The starting design was a nanobody (VHH) directed against a PIN domain-containing protein from Gammaproteobacteria. Residues are numbered sequentially along each chain, without an antibody numbering scheme.

Target: MIHFDTNALIALPHWARAGHPLVKRVVQGEAAAVCAAVWYEYLLGPLADGESELAHAFLSGRVEPMLEEDAVLGAELFNAAGRRRTLRTDALIAAAAIRAGADFVTLNVTDFQPFVVHGLRLVPASLA

Starting design: EVQLVESGGGLVQAGGSLRLSCVASGIDVRDYIMAWYRQPPGNERDWVATILPDFTYYADSVKGRFTVSRDNAKNTLYLQMNSLEPEDTATYYCWDQYNNIWGQGTLVTVSS

In silico complex, binder last:
Amino acid sequence: MIHFDTNALIALPHWARAGHPLVKRVVQGEAAAVCAAVWYEYLLGPLADGESELAHAFLSGRVEPMLEEDAVLGAELFNAAGRRRTLRTDALIAAAAIRAGADFVTLNVTDFQPFVVHGLRLVPASLA
Amino acid sequence: EVQLVESGGGLVQAGGSLRLSCVASGIDVRDYIMAWYRQPPGNERDWVATILPDFTYYADSVKGRFTVSRDNAKNTLYLQMNSLEPEDTATYYCWDQYNNIWGQGTLVTVSS
Repeated sequence: MIHFDTNALIALPHWARAGHPLVKRVVQGEAAAVCAAVWYEYLLGPLADGESELAHAFLSGRVEPMLEEDAVLGAELFNAAGRRRTLRTDALIAAAAIRAGADFVTLNVTDFQPFVVHGLRLVPASLA
Repeated sequence: EVQLVESGGGLVQAGGSLRLSCVASGIDVRDYIMAWYRQPPGNERDWVATILPDFTYYADSVKGRFTVSRDNAKNTLYLQMNSLEPEDTATYYCWDQYNNIWGQGTLVTVSS
């Protein structure tokens, strides 16, 4: 299972064109998903024609709901990371990825690094 | 509810061609990752090809010989297989990843 951050979904057309290793994992049958907060941020745009259709097909429509337990863990992650205002949404996104037991893909590794000690599995940045 | 039906398999000599079809019902083939897999006799299923909007991907063993395509109006996925080799002998399946639905398969036998 792979969970994508918003900036990774924005990169998807480029990665698909290049045959990126993460695209190869998904097209060979590994499940890909996002949480609803990521999907919302992605749809705010701007998006070129066909970008959201590609992303939705690539995910097989797996937009996971946010749950109460994501709010609980997300708040714990945020507080443990020093309550930095810029991490509010990222902590919630990380909580959803941890609940899913997913490999987490982001281009903003620095912001998600504090959550690794709490169970977030980051994909190595060298795959970008 | 969701159903995938493969057809077009058969016996062919090495170097020949076949086109496989996968007719879908209960889904729109545009909306999902659709794939072809094959199961050689006595072996596990192997990935063959995958289609997304605007992109296609192939296993190294079939690249340049096989082409995946779809006809959205007929809700059908195709696999064009050229330059067939005895090693291509397998039951071929189409797959809907989202619903985890497989077709019944169609047997392709490539004689030497």

The nanobody lay across a largely helical surface. In CDR2, Leu52, Pro53 and Phe55 shared the target's Leu54, while Thr50 and Tyr57 flanked its Val27. Ile33 of CDR1 rested on the target's Phe58, and framework residues Tyr37 and Trp47 met its Gln28. CDR3 reached the target loops around Gly29 and Ser60. All structures and changes in binding described here came from computation, not experiment.

The first variant combined T50L and Y57W and was predicted to bind far worse. Thr50 and Tyr57 had hydrogen-bonded to the target backbone at Val27 and Ala16, respectively. Both hydroxyls were now gone, but without a reliable model of the complex, neither substitution could be singled out.

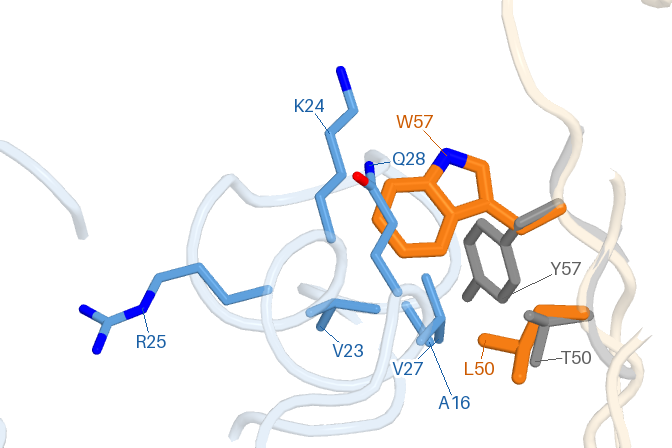
T50L and Y57W overlaid on the earlier pose near target Ala16 and Val27, with old side chains gray, new ones orange and target residues blue. Here and below, any dashes link polar atoms that lie close in one sampled model; the discussion ignores those that don't recur across predictions.

Y98F was predicted to be neutral. Phenylalanine lay against the target's Ser60 and Gly61 just as tyrosine had, suggesting that this hydroxyl contributed little. The starting sequence remained the working design.

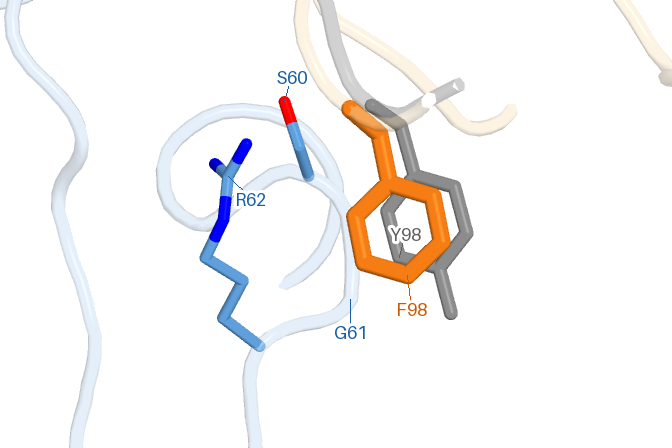
Y98F beside target Ser60, Gly61 and Arg62.

Together, P53L and Y57D were predicted to destabilize the complex severely. Pro53 had touched the target's Leu54 and Ala57, and Tyr57 had covered its Val23 and Val27. The new binding mode was uncertain, though a charged aspartate would be a poor cover for those valines.

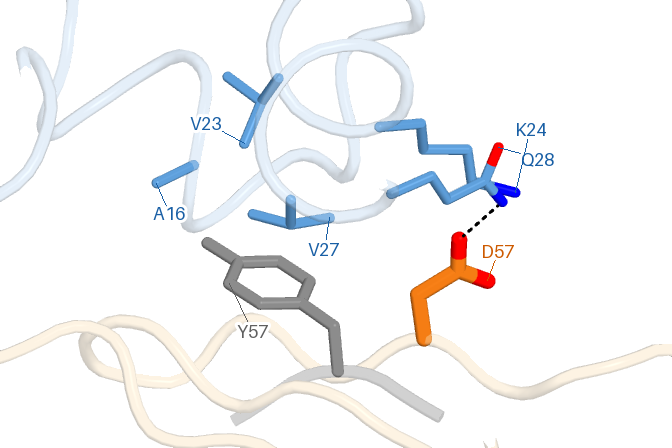
Y57D near target Ala16, Val23 and Val27.

T50N alone was predicted to impair binding greatly. Threonine had both nestled against the target's Val27 and bonded to its backbone. Asparagine can also donate hydrogen bonds, yet it gave no dependable pose, so size and geometry probably mattered as well as polarity.

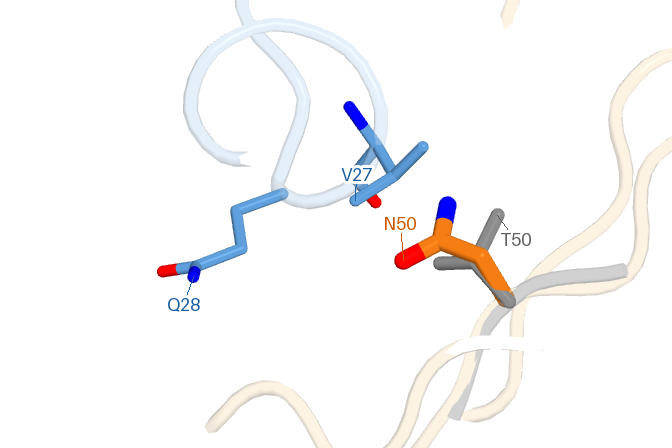
T50N overlaid on the earlier pose, by target Val27 and Gln28.

A variant carrying I33L, Y57T and Y98R was predicted to diminish binding sharply. It reshaped the side chain on the target's Phe58 and removed the rings over its valines and Ser60. The model could not place it with confidence, leaving the cause open.

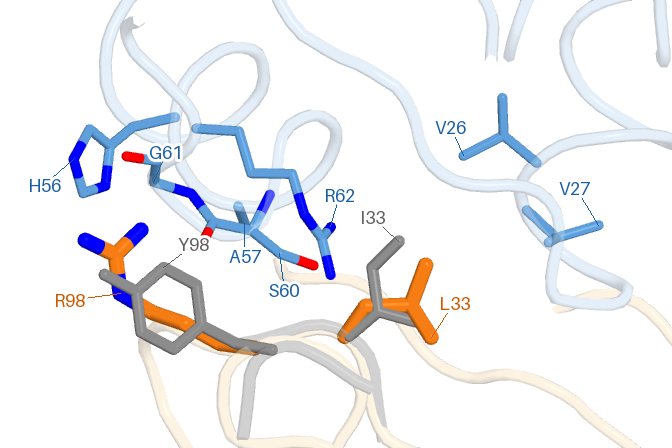
I33L and Y98R overlaid on the earlier pose, near target Val27, Ala57 and Ser60.

Pairing I33W with Y98H was predicted to be strongly deleterious, and no clear pose emerged. Tryptophan may have been too bulky for isoleucine's place against the target's Phe58, although histidine's effect near Ser60 and Gly61 was not tested separately.

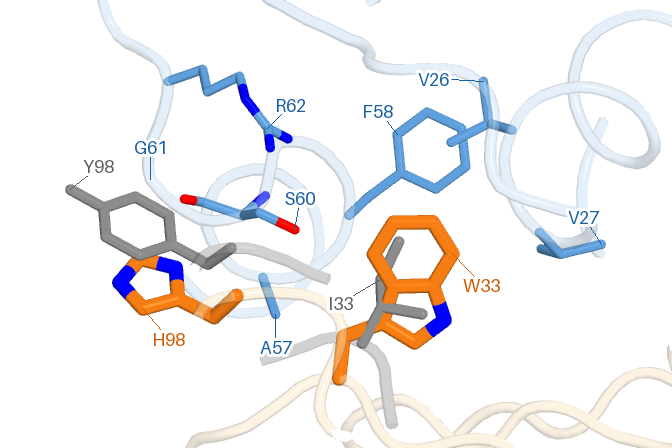
I33W and Y98H near target Phe58, Ser60 and Gly61.

P53V was predicted to improve binding greatly. Valine kept proline's contact with the target's Leu54, while the neighboring Leu52 took over the contact with Ala57. Farther away, the binder's Gln97 gained a hydrogen bond to the backbone of target Val26. Removing proline's ring may have let CDR2 settle more comfortably while staying hydrophobic. This variant became the working design.

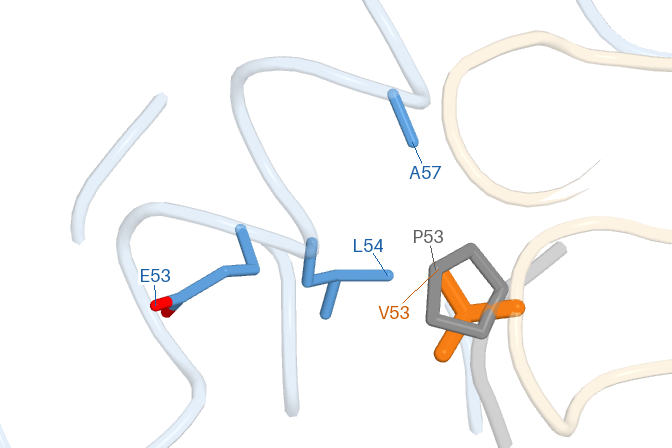
P53V beside target Glu53, Leu54 and Ala57.

With I33V, L52V and Y57F added, the nanobody was predicted to bind much worse. The shorter Val52 no longer reached the target's Leu54, Phe57 lacked the hydroxyl for bonding to Ala16, and Gln97 lost its bond to Val26. Val33 stayed on the target's Phe58 and gained a backbone hydrogen bond to Ser60, apparently too little to compensate.

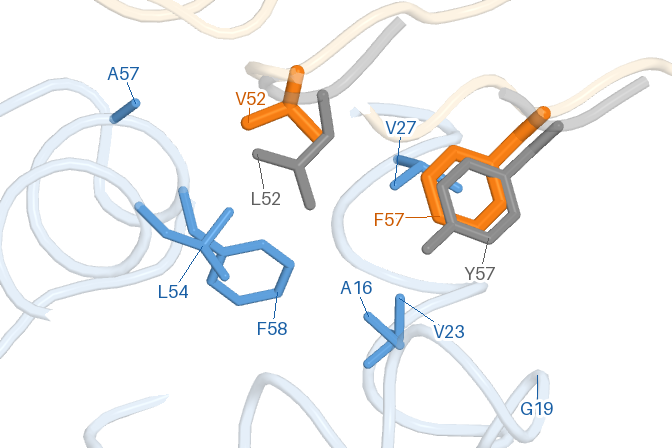
L52V and Y57F near target Ala16, Val27, Leu54 and Phe58.

The combination of Y57W and Y98T was predicted to leave binding about the same. Trp57 still covered the target's valines and packed on Ala16 instead of bonding to it. Thr98 hydrogen-bonded to the target's Ser60 but gave up the contacts that Tyr98 by then made with Arg62. Elsewhere, Gln97 lost its bond to target Glu30, and the binder's Lys63 approached the like-charged target Lys24. A large ring at position 57 could apparently serve without the hydroxyl, but the variant was not kept.

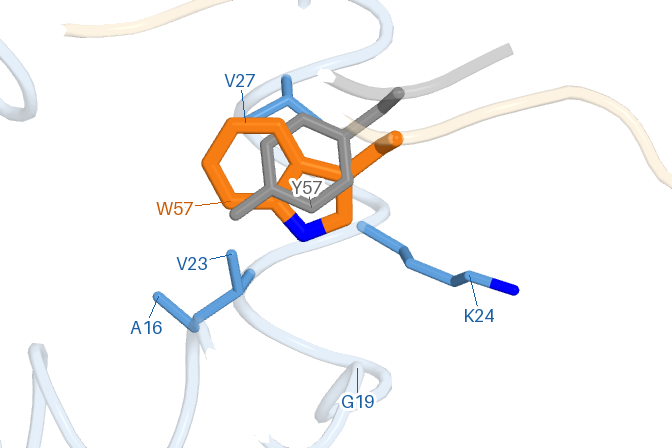
Y57W near target Ala16, Val23, Lys24 and Val27.

T50N with L52F was predicted to be highly destabilizing to the complex, which could not be modelled reliably. Leu52 had fitted among the target's Leu54, Ala57 and Phe58. Since Asn50 had been damaging by itself, little could be learned about phenylalanine there.

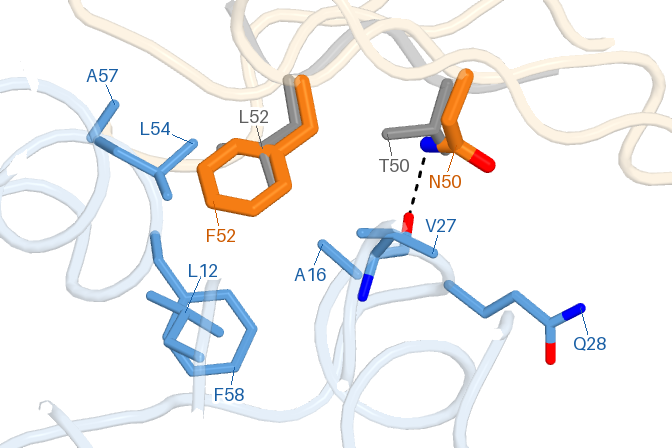
T50N and L52F near target Val27, Leu54 and Phe58.

Introducing I33Y, T50I and Y98L was predicted to impair binding severely, with no settled pose. Isoleucine branches like threonine but cannot bond to the backbone of target Val27. Crowding near Phe58 and loss of the ring beside Ser60 were also possible causes.

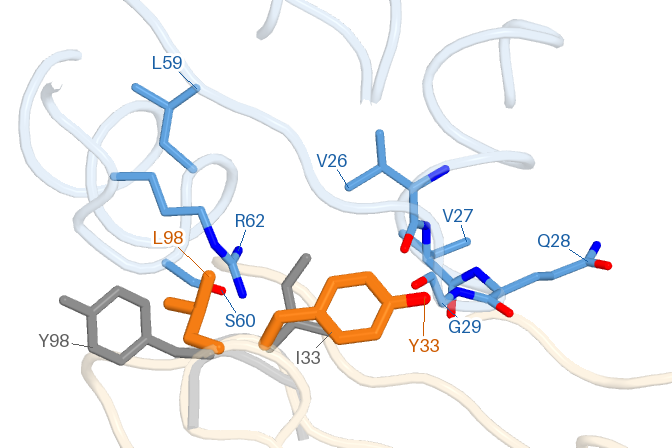
I33Y and Y98L overlaid on the earlier pose, near target Val27, Ser60 and Arg62.

For Y32Q, I33M and T50L together, the prediction was much worse binding. Tyr32 had been resting on the target's Ser60, and Ile33 on its Phe58. The new contacts were unresolved, but the hydroxyl at position 50 was again missing.

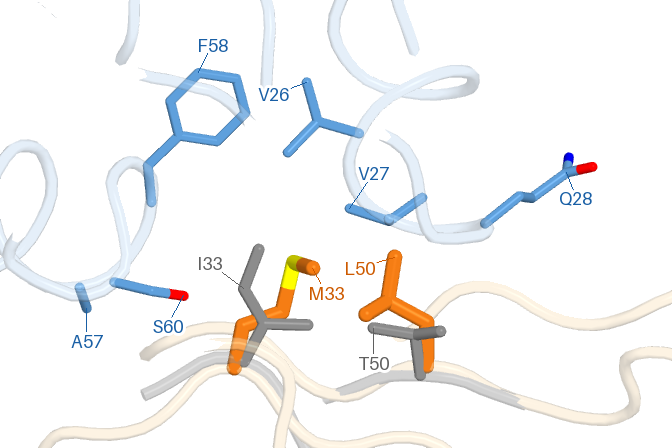
I33M and T50L overlaid on the earlier pose, near target Val27 and Phe58.

The single substitution F55S was predicted to diminish binding drastically. Phe55 had spanned the target's Ala16, Arg17 and Leu54, bridging separate helices. Serine offers almost none of that nonpolar surface, which probably explains why the nanobody no longer had a well-defined position.

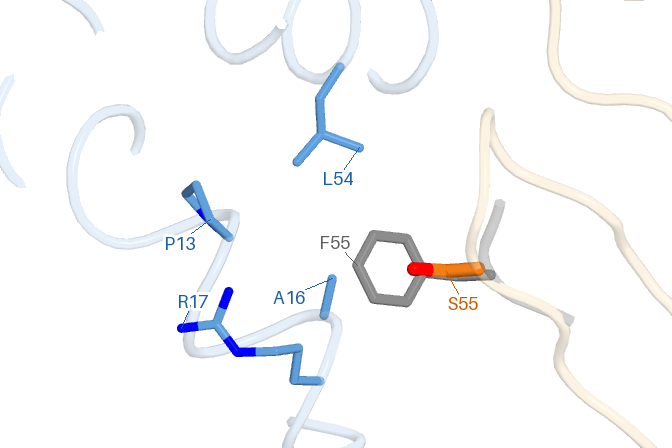
F55S near target Pro13, Ala16, Arg17 and Leu54.

Q97L was predicted to be deleterious. Gln97 had hydrogen-bonded to the target backbone at Val26 and Glu30, and through its own backbone to Arg62. Leucine retained only the packing on Gly29, suggesting that this site called for a polar side chain.

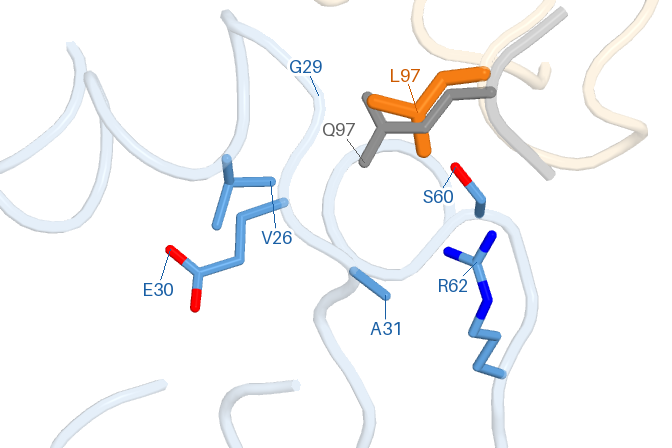
Q97L near target Val26, Gly29, Glu30 and Arg62.

Combining D31Y, L52S and Y98F was predicted to destabilize the complex greatly and left its arrangement uncertain. Asp31 had only grazed the target's His56 and Ala57, and Y98F had been neutral earlier. Suspicion therefore fell on Ser52, a small polar residue facing the target's Leu54 and Phe58, although it was not isolated.

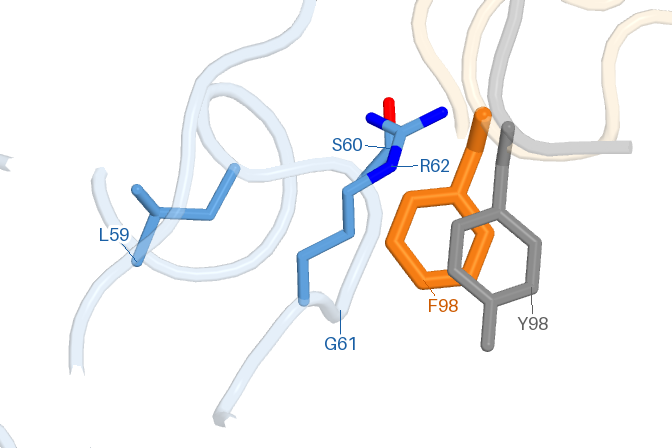
Y98F overlaid on the earlier pose, beside target Ser60, Gly61 and Arg62.

D28I with D31K was predicted to boost binding. Position 28 made no lasting contact before or after, and Lys31 merely brushed the target's Ala57. Meanwhile, Gln97 gained a hydrogen bond to the target's Ser60 and stopped packing on Gly29. These contacts did not clearly explain the gain, which may have involved CDR1's shape or its loss of negative charge. Both substitutions entered the working design.

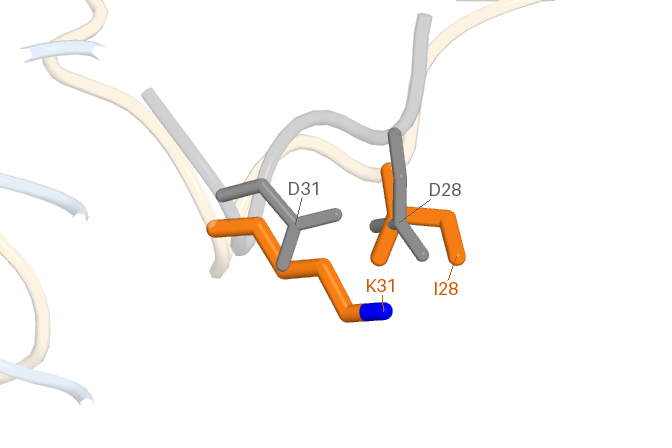
D28I and D31K, with no target residue close enough to be drawn.

On that background, T50W was predicted to be severely deleterious. It replaced the small hydroxyl-bearing residue against the target's Val27 with the largest side chain, and no trustworthy pose resulted. There was probably too little room.

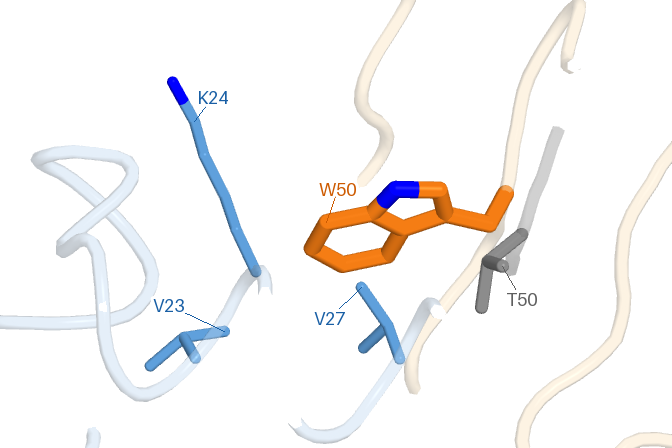
T50W near target Val23, Lys24 and Val27.

T50P and Y98W together were predicted to impair binding markedly. Pro50 still touched the target's Val27 but could not bond to it, while Trp98 extended from Ser60 to Arg62. Ile33 and Tyr57 picked up extra packing, but Tyr32 left the target's Ser60, Tyr37 lost its bond to Gln28, and Gln97 lost its bond to Arg62. The added packing seemingly could not offset those losses.

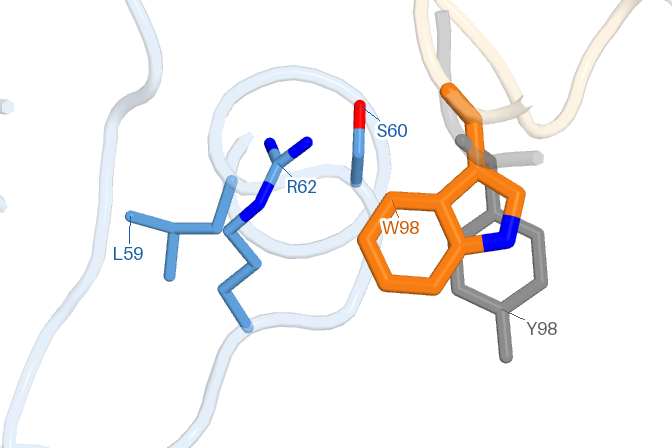
Y98W beside target Leu59, Ser60 and Arg62.

The variant with R30G, T50S and Q97N was predicted to bind better. Ser50 preserved both the hydrogen bond and the packing at the target's Val27. The shorter Asn97 gave up the target backbone at Val26 and Glu30, kept the bonds to Ser60 and Arg62, and added a side-chain bond to Arg62. Position 30 had no steady contact either way, but Tyr32 now also reached the target's His56 and Ala57, and Ile33 its Val26. No substitution could be credited individually, and all three were kept.

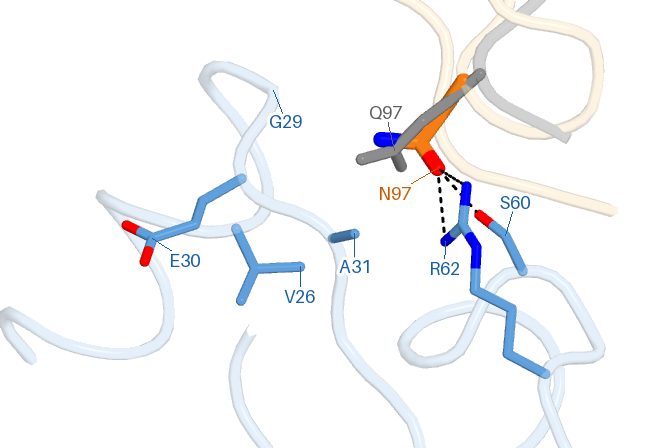
Q97N near target Glu30, Ser60 and Arg62.

This was the best design overall. It carried D28I, R30G, D31K, T50S, P53V and Q97N, had a confidently modelled interface, and was predicted to bind far better than the start.

Final design: EVQLVESGGGLVQAGGSLRLSCVASGIIVGKYIMAWYRQPPGNERDWVASILVDFTYYADSVKGRFTVSRDNAKNTLYLQMNSLEPEDTATYYCWDNYNNIWGQGTLVTVSS

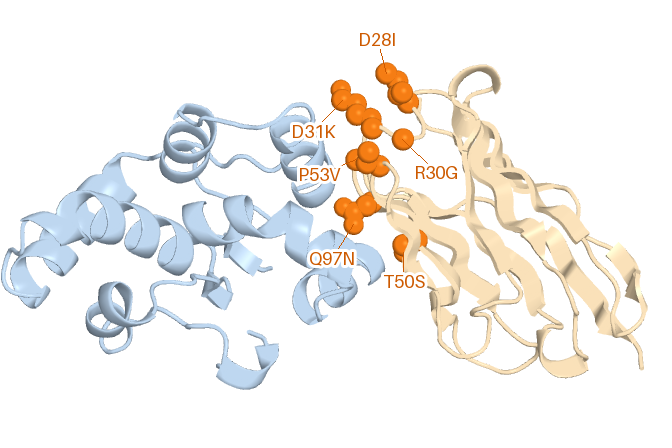
The final complex, with the target pale blue, the binder pale orange and side chains that differ from the start as orange spheres.

For this target, the predictions favored a hydrophobic CDR2 over Leu54 and its neighbors: leucine at binder position 52, valine rather than proline at 53, and phenylalanine at 55. A large aromatic residue suited position 57, over the target's Val23 and Val27. Position 50 needed a small side chain with a hydroxyl, serine or threonine, to meet the backbone of Val27. Position 97 favored a polar amide that could bond to the target's loops.

Around this core, Tyr32 and Ile33 covered the target's Ala57 and Phe58, and framework Tyr37 and Trp47 met its Gln28. Ile33 seemed best retained, though it was never changed alone, whereas position 98 was more forgiving. The predictions argued against bulky or hydroxyl-free residues at 50, a small polar residue at 55 and probably at 52, and a nonpolar one at 97.